Side-chain changes in a nanobody directed at a bacterial nucleotidyl transferase domain

The target, a bacterial polymerase nucleotidyl transferase domain-containing protein: MPTPRPTDPILARFRTALAETYGDRLARAVLYGSRARGEAQPDSDYDIAVFLRDMPDRFVEMNRLADLGTAILYETGGVIHALPYPATTYDDVRMPLMHEIRAEGLDL

The starting binder, a nanobody (VHH): QLQLVESGGGLVQAGGSMRLSCAASGSISGYAMGWHRQAPGKQRELVAAIIVGLTIYDDSVKGRFTISRDNTKNTVYLQMNSLKVEDTAVYYCARGFLSRGNPDYWGQGTQVTVSS

Backbone model:
Amino acid sequence: MPTPRPTDPILARFRTALAETYGDRLARAVLYGSRARGEAQPDSDYDIAVFLRDMPDRFVEMNRLADLGTAILYETGGVIHALPYPATTYDDVRMPLMHEIRAEGLDL
Amino acid sequence: QLQLVESGGGLVQAGGSMRLSCAASGSISGYAMGWHRQAPGKQRELVAAIIVGLTIYDDSVKGRFTISRDNTKNTVYLQMNSLKVEDTAVYYCARGFLSRGNPDYWGQGTQVTVSS
């Protein structure tokens, strides 16, 4: 059975912003870290991995995600740390972070 | 190259209203767009920003200024109400990287002068 999407309003808003920003380039967005494990405090960061099908300049995408995160912080007080990755990186078995994301992550 | 062209500036009395427009030569969809201003002798500062319906305002303009966008026209607006002499500045439209204070495209600016 598929894992239910997180119902947190901050995550729902960020998911909508990602879809509008990236459209078909957005392959996957995954919450990981303490919030995905259910260990978060109310002021814990939201750690998000954003997987893009086409990313010729990672720094451009890092800045776009930072702008989205800043806007969400301003409106909601939620702190999003979002980083972009090539879509193929999600399945990289050599990266410890991707093991965490696949094992404990919650798709947005 | 993306070009941004501001319009709508001019002279207005304190307490008045003015609407600025920023026309983009290409798609601005999915990018943060912002209005900055530079008063005489001051550094350029962010006034308002919009990205996918999320908005940011400088505290000095909250409740008086409203940023909006029309993606079908590739245009961003700044509605300025209850204008004060302190709002006198050159207003610039900008795209992207608002969290870093270094947008990647700027317009040439439009002068707004608020007289008492």

The site is a helical surface on which the target's charged Arg13, Glu20, Arg64, Asp67 and Glu75 lie among nonpolar residues such as Ala17, Leu68, Ala71 and Ile72. The nanobody meets it with all three binding loops, CDR1, CDR2 and CDR3. Residues are numbered sequentially along each chain, not by an antibody scheme. All structures and binding effects described here are computed rather than measured. Each step alters the baseline, the best design up to that point.

The first step is p.Leu98Ile in CDR3, where the backbone of Leu98 forms a hydrogen bond with target Asp67. Next to the baseline, the variant is predicted to bind about equally well, and leucine stays. Isoleucine makes the same bond, probably because a main-chain contact can tolerate an exchange of similar side chains.

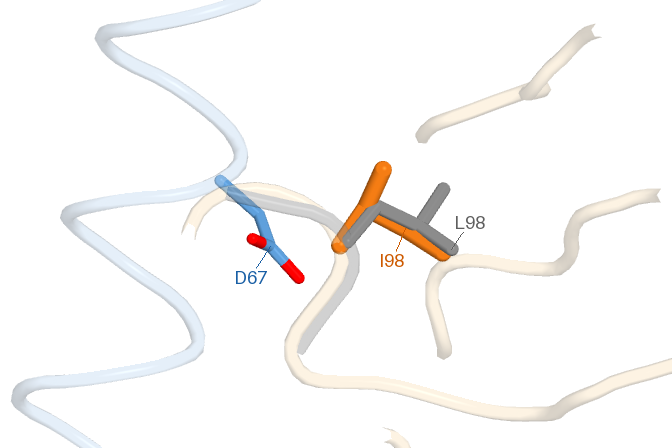
The p.Leu98Ile change, with the old side chain in gray, the new one in orange and target Asp67 in blue. Throughout, dashed lines are the polar contacts of just the one model drawn; a bond that most other predictions lack is treated as absent in the text.

The next step is p.Tyr31Asp/p.Leu54Lys. Tyr31 in CDR1 rests against target Arg64, while Leu54 in CDR2 sits among target Arg13, Ala71 and Ile72. With both changes in place, the binder is predicted to fall far below the baseline, and neither is kept. No reliable complex emerges. Lysine may be unwelcome beside an arginine and a nonpolar patch, but its effect cannot be separated from the loss of the tyrosine ring.

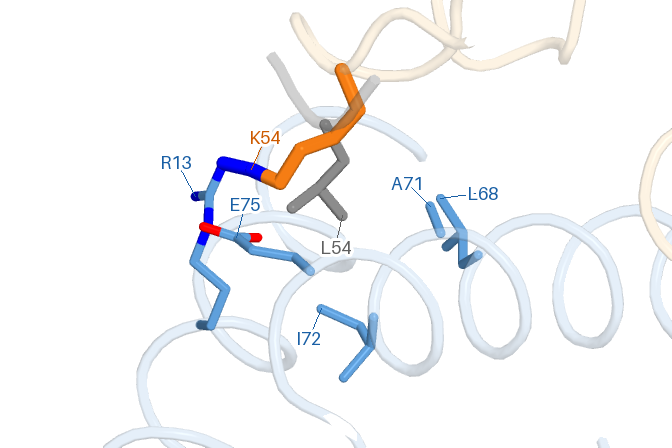
The p.Leu54Lys change beside target Arg13, Ala71 and Ile72.

In p.Phe97Pro/p.Leu98Arg, both old residues hydrogen-bond to target Asp67 through their backbones, and Phe97 also touches target Asn63. Think of the pair as a large downgrade to predicted binding; the baseline stands. The variant cannot be placed on the target with confidence. Proline lacks an amide hydrogen and restricts the main chain, so it could disturb the hold on Asp67, although the arginine may also contribute.

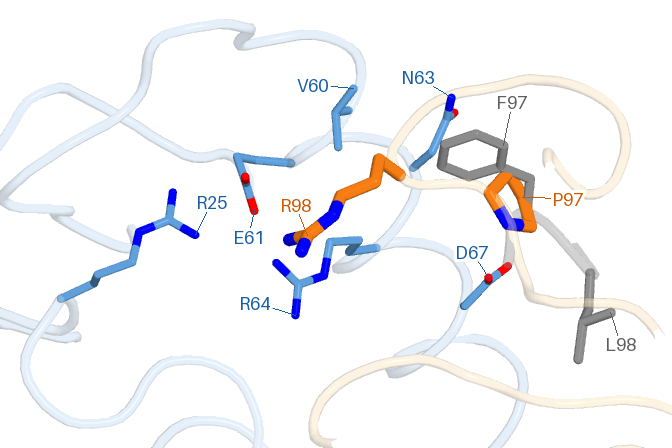
The p.Phe97Pro/p.Leu98Arg variant laid onto the baseline pose, near target Asn63, Arg64 and Asp67.

The step p.Thr55Ile/p.Phe97Asp replaces the same phenylalanine along with Thr55 in CDR2, which hydrogen-bonds to target Glu75. Compared with the baseline, this variant is predicted to bind worse, and it is set aside. Its contacts are uncertain. Isoleucine has no hydroxyl to offer Glu75, and the new aspartate would bring a negative charge close to target Asp67; either could account for the decline.

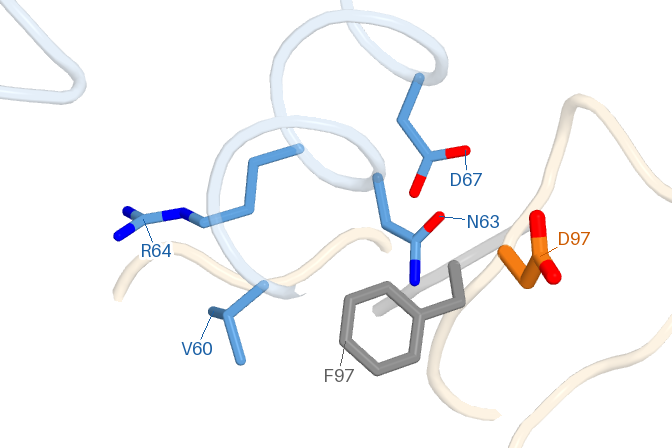
The p.Phe97Asp change beside target Val60, Asn63, Arg64 and Asp67.

The single change p.Tyr31Ser puts a small polar group in place of the ring that lies against target Arg64. With serine there, the binder underperforms the baseline in the prediction, so tyrosine stays. The modelled complex is too uncertain to read, but serine is plausibly too short to cover the long arginine side chain as a ring can.

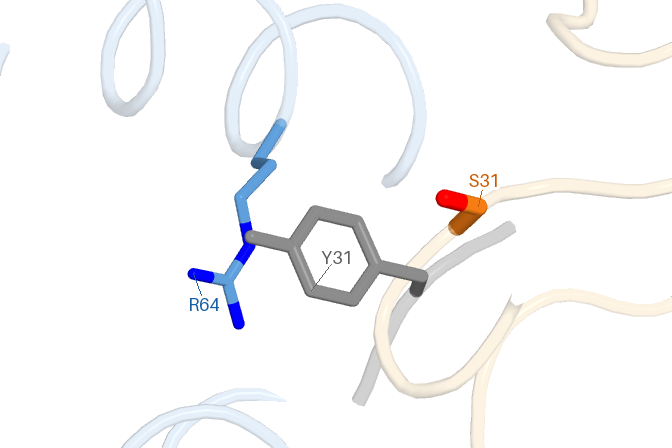
The p.Tyr31Ser change beside target Arg64.

Next comes p.Gly53Ser/p.Phe97His. Gly53 in CDR2 has no consistent partner, while Phe97 touches target Asn63 and bonds through its backbone to target Asp67. Think of this pair as an upgrade to predicted binding; it becomes the baseline. Ser53 hydrogen-bonds to target Arg13 and Glu20 through both side chain and backbone. His97 preserves the phenylalanine's contacts, though binder Ser99 loses its side-chain bond to Asp67. The polar network around Ser53 is an attractive explanation, but neither change is tested alone.

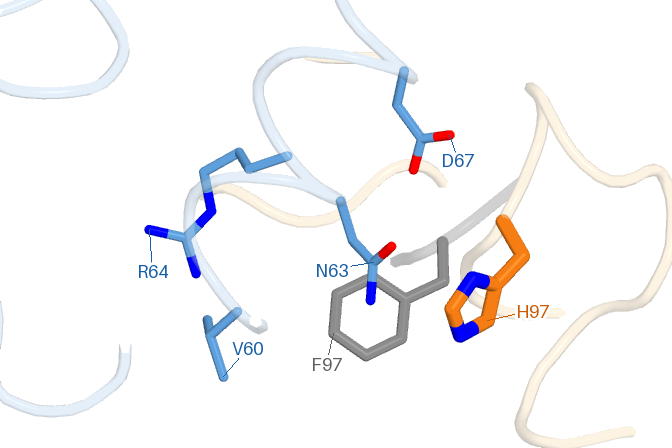
The p.Phe97His change beside target Val60, Asn63, Arg64 and Asp67.

The change p.Val52Ile adds a carbon to a CDR2 side chain that now touches target Ala17, Glu20 and Thr21. Next to the baseline, the variant is expected to bind far worse, and it is dropped. It has no dependable pose. So large a response to so small an addition suggests that there is little spare room against this helix.

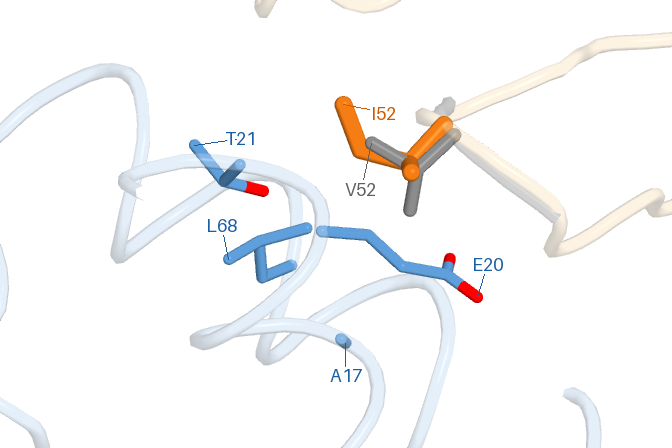
The p.Val52Ile change beside target Ala17, Glu20, Thr21 and Leu68.

In p.Tyr31Phe/p.Ile51Arg, the tyrosine being replaced now only grazes target Arg64, whereas Ile51 in CDR2 lies against target Asp67 and Leu68. With these changes in place, the binder trails far behind the baseline in predicted binding and is not kept. Its position on the target is unresolved. A long, charged arginine seems poorly suited to close packing on Leu68, though the missing tyrosine hydroxyl may matter too.

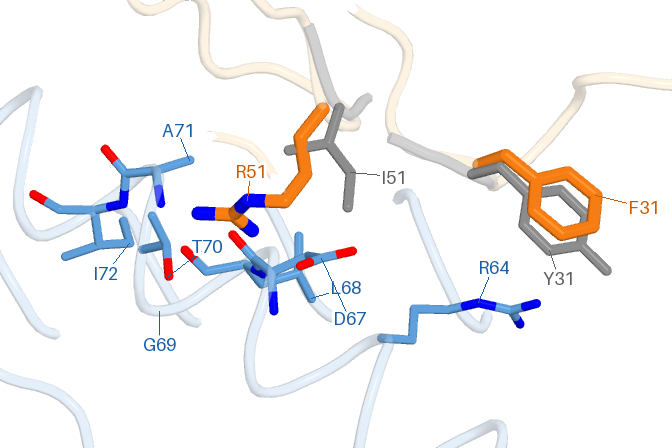
The p.Tyr31Phe/p.Ile51Arg variant laid onto the baseline pose, near target Arg64, Asp67 and Leu68.

The step p.Ile51Tyr/p.His97Asp alters that same isoleucine together with His97, which contacts target Asn63 and Asp67. Think of it as a large downgrade to computed binding, leaving the baseline unchanged. No trustworthy contacts can be assigned. Tyrosine may crowd the space that isoleucine fills, and aspartate would again place like charges together near Asp67.

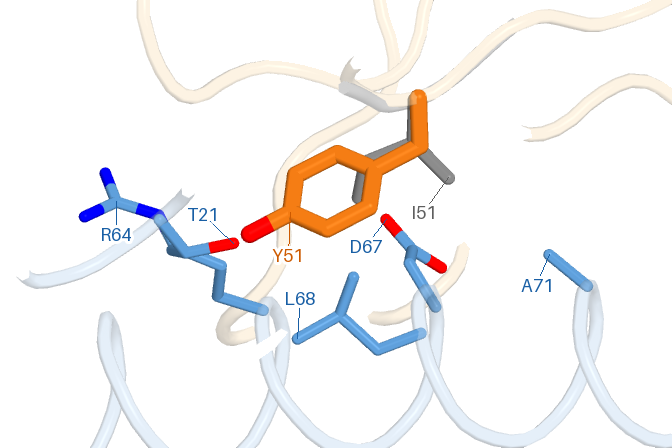
The p.Ile51Tyr change laid onto the baseline pose, near target Asp67, Leu68 and Ala71.

The change p.Ser99Leu concerns a CDR3 residue that sits against target Ala66 and bonds through its backbone to target Asp67. Relative to the baseline, the variant is predicted to bind much worse and is discarded. The calculation settles on no convincing arrangement. Leucine is probably too bulky for a spot where the loop's main chain must approach the helix closely.

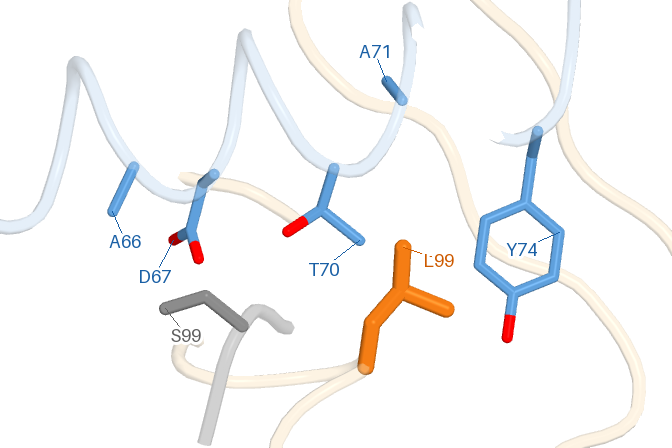
The p.Ser99Leu variant laid onto the baseline pose, near target Ala66, Asp67 and Thr70.

In p.His97Gly/p.Leu98Phe, both old residues make backbone bonds to target Asp67. His97 also touches target Asn63, and Leu98 leans on target Asp67 and Thr70. With the pair in place, the binder is predicted to underperform the baseline, which is retained. The backbone bonds to Asp67 survive, but Gly97 does not reach Asn63 and Phe98 leaves Thr70. Elsewhere, binder Ile51 gains contact with target Ala71, while binder Ser53 loses its backbone bond to target Arg13. Any of these losses might contribute, and this step alone cannot distinguish the two changes.

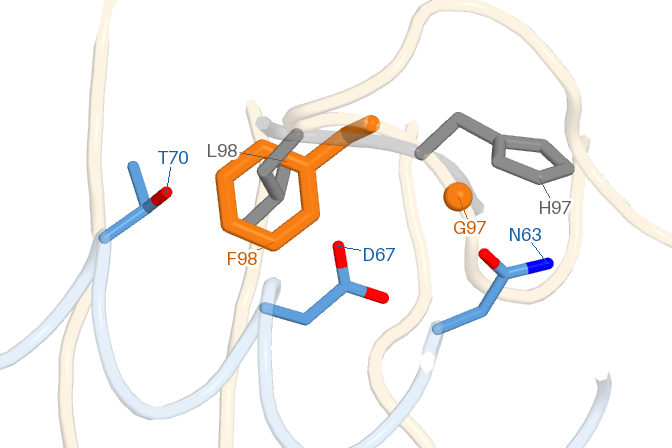
The p.His97Gly/p.Leu98Phe changes beside target Asn63, Asp67 and Thr70.

The change p.Leu54Val shortens the side chain lodged among target Arg13, Ala71 and Ile72. Think of it as a large downgrade to predicted binding; leucine stays. Valine touches target Ala71 and Glu75 but no longer Arg13 or Ile72. Its binder neighbours are affected too: Val52 parts from target Thr21, and Ser53 loses its backbone bond to Arg13 and its side-chain bond to target Glu20. Leucine's reach and shape appear to seat this whole stretch of CDR2.

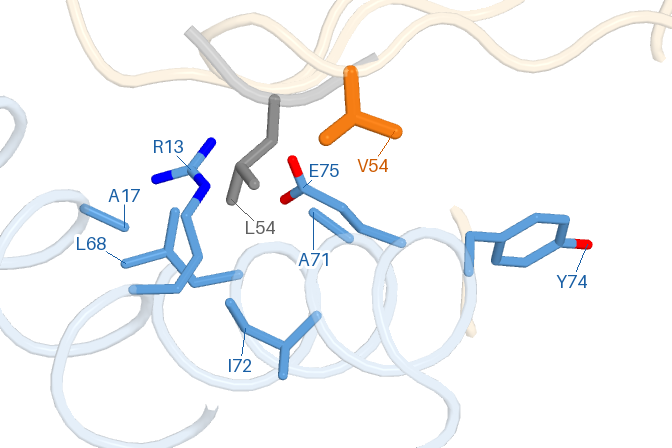
The p.Leu54Val change beside target Arg13, Ala71, Ile72 and Glu75.

The step p.Tyr31Arg/p.Ser53Phe replaces the tyrosine that brushes target Arg64 and the serine bonded to target Arg13 and Glu20. Next to the baseline, the variant is predicted to bind far worse and is not carried forward. Its binding geometry is uncertain. Phenylalanine would put a large ring where a hydroxyl serves charged partners, and the new arginine could be repelled by Arg64.

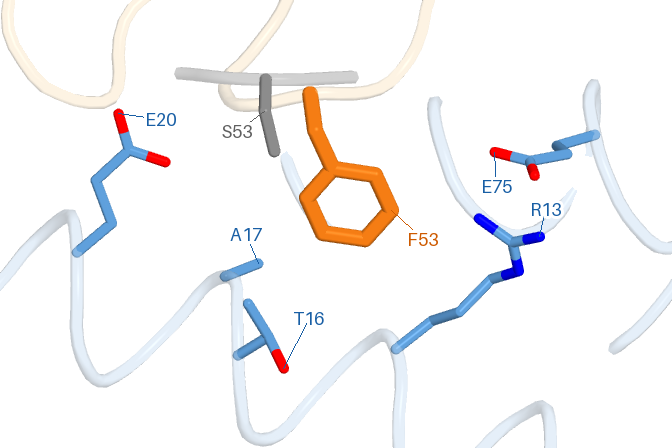
The p.Ser53Phe change beside target Arg13, Ala17 and Glu20.

In p.Ile51Asp/p.Ser99Trp, the old isoleucine touches target Asp67 and Leu68, and the old serine contacts target Ala66 and Asp67. With both changes made, the binder falls far short of the baseline in the prediction and is set aside. No credible complex is obtained. An added acid beside Asp67 and a very large ring beside Ala66 are both plausible causes.

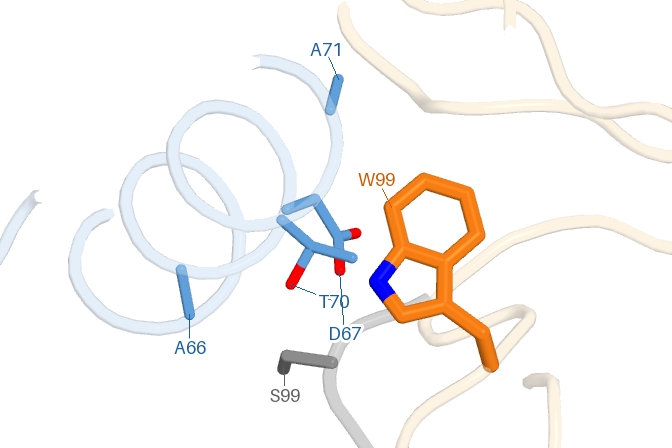
The p.Ser99Trp change laid onto the baseline pose, near target Ala66, Asp67, Thr70 and Ala71.

The step p.Tyr31Gly/p.Ser99Asn replaces the same serine and removes the side chain that lightly touches target Arg64. Think of it as a downgrade to modelled binding; the baseline holds. Gly31 has no lasting contact, while Asn99 gives up target Ala66 and Asp67 to lie against target Tyr74 and hydrogen-bond with it. This suggests a shifted pose whose new contacts do not repay what is lost at the two positions.

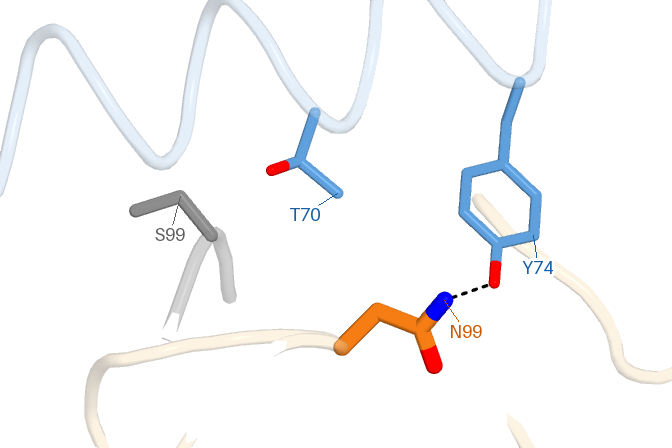
The p.Ser99Asn change near target Thr70 and Tyr74, with the baseline binder laid onto the variant's pose.

Next is p.Val52Ser/p.Ser99Ala. Val52 rests on target Ala17, Glu20 and Thr21, and Ser99 meets target Ala66 and Asp67. Compared with the baseline, this variant is predicted to bind better, and both changes are carried forward. Ser52 hydrogen-bonds to Glu20, while Ala99 keeps the contact with Ala66 and the backbone bond to Asp67. A small hydrogen-bond donor probably suits the glutamate, and the hydroxyl at binder position 99, no longer bonded to the target, may be dispensable. The share due to each change is unknown.

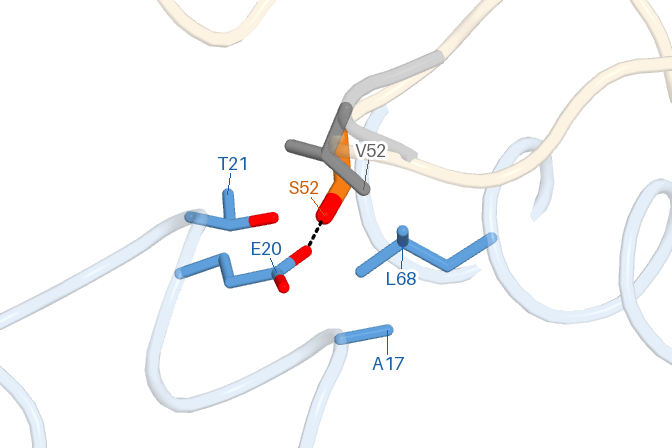
The p.Val52Ser change beside target Ala17, Glu20, Thr21 and Leu68.

The change p.Leu54Ile moves the branch point of the side chain that touches target Arg13, Ala71 and Ile72. With isoleucine in place, the binder is expected to underperform the baseline, so leucine remains. Ile54 keeps Arg13 and Ala71 but misses Ile72, although binder Tyr31 and Ile51 gain packing against target Arg64 and Ala71, respectively. Valine and isoleucine both branch next to the backbone and both lose Ile72, which suggests that shape matters here as well as size.

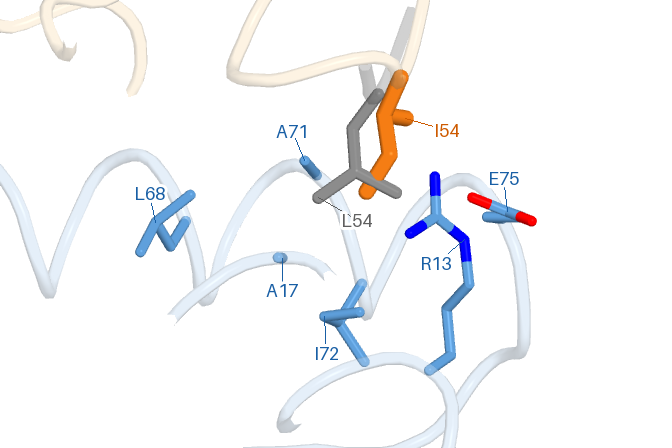
The p.Leu54Ile change beside target Arg13, Ala71 and Ile72.

The change p.His97Gly, made alone, removes the side chain from a residue that touches target Asn63 and bonds through its backbone to target Asp67. Think of it as an upgrade to predicted binding; it becomes the baseline. Gly97 keeps the backbone bond and gives up Asn63, while binder Tyr31 now both lies against target Arg64 and hydrogen-bonds to it. Removing bulk may let the loops settle closer to the helix. The earlier decline with p.His97Gly/p.Leu98Phe may therefore reflect the phenylalanine, although that binder also differs at positions 52 and 99.

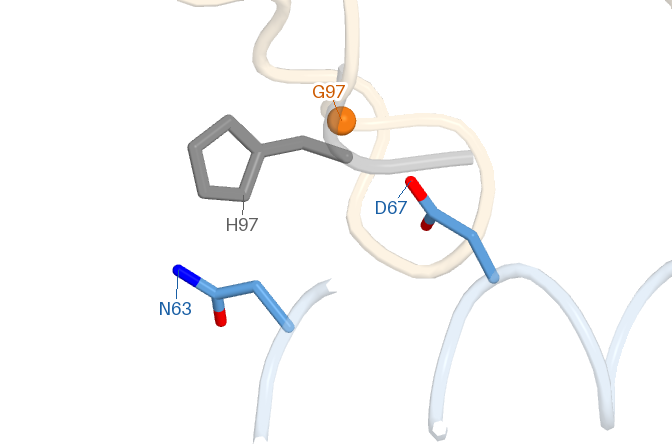
The p.His97Gly change beside target Asn63 and Asp67.

The best design of the series differs from the start by p.Val52Ser/p.Gly53Ser/p.Phe97Gly/p.Ser99Ala. It is predicted to bind far better than the starting nanobody, and its interface is modelled with confidence.

Its sequence is: QLQLVESGGGLVQAGGSMRLSCAASGSISGYAMGWHRQAPGKQRELVAAIISSLTIYDDSVKGRFTISRDNTKNTVYLQMNSLKVEDTAVYYCARGGLARGNPDYWGQGTQVTVSS

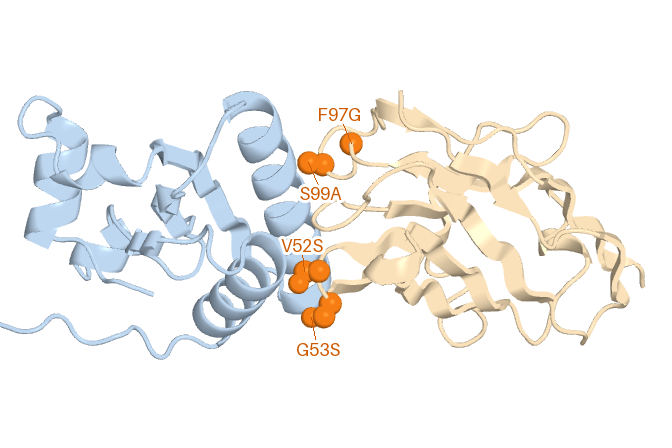
The whole final complex, with the target in pale blue, the binder in pale orange and the side chains that differ from the start as orange spheres.

Against this target, the predictions favor a binder that holds target Asp67 with the main chain of CDR3 positions 97 to 99. That stretch does best with glycine at 97, leucine at 98 reaching target Thr70, and a small residue such as alanine at 99 against target Ala66. In CDR2 they favor serines at 52 and 53, which together hydrogen-bond to target Glu20 and Arg13. Nonpolar binder residues flank this pair: Ile51 on target Leu68, Leu54 on target Ala71 and Ile72, and the untested Ile56 on target Ala71 and Tyr74. In CDR1 they favor keeping Tyr31 against target Arg64.

The single changes argue against added bulk at binder positions 52 and 99, valine or isoleucine at 54, and serine at 31. Less directly, the paired changes count against charged or aromatic residues at 51, lysine at 54, phenylalanine at 53 or 98, and proline or aspartate at 97.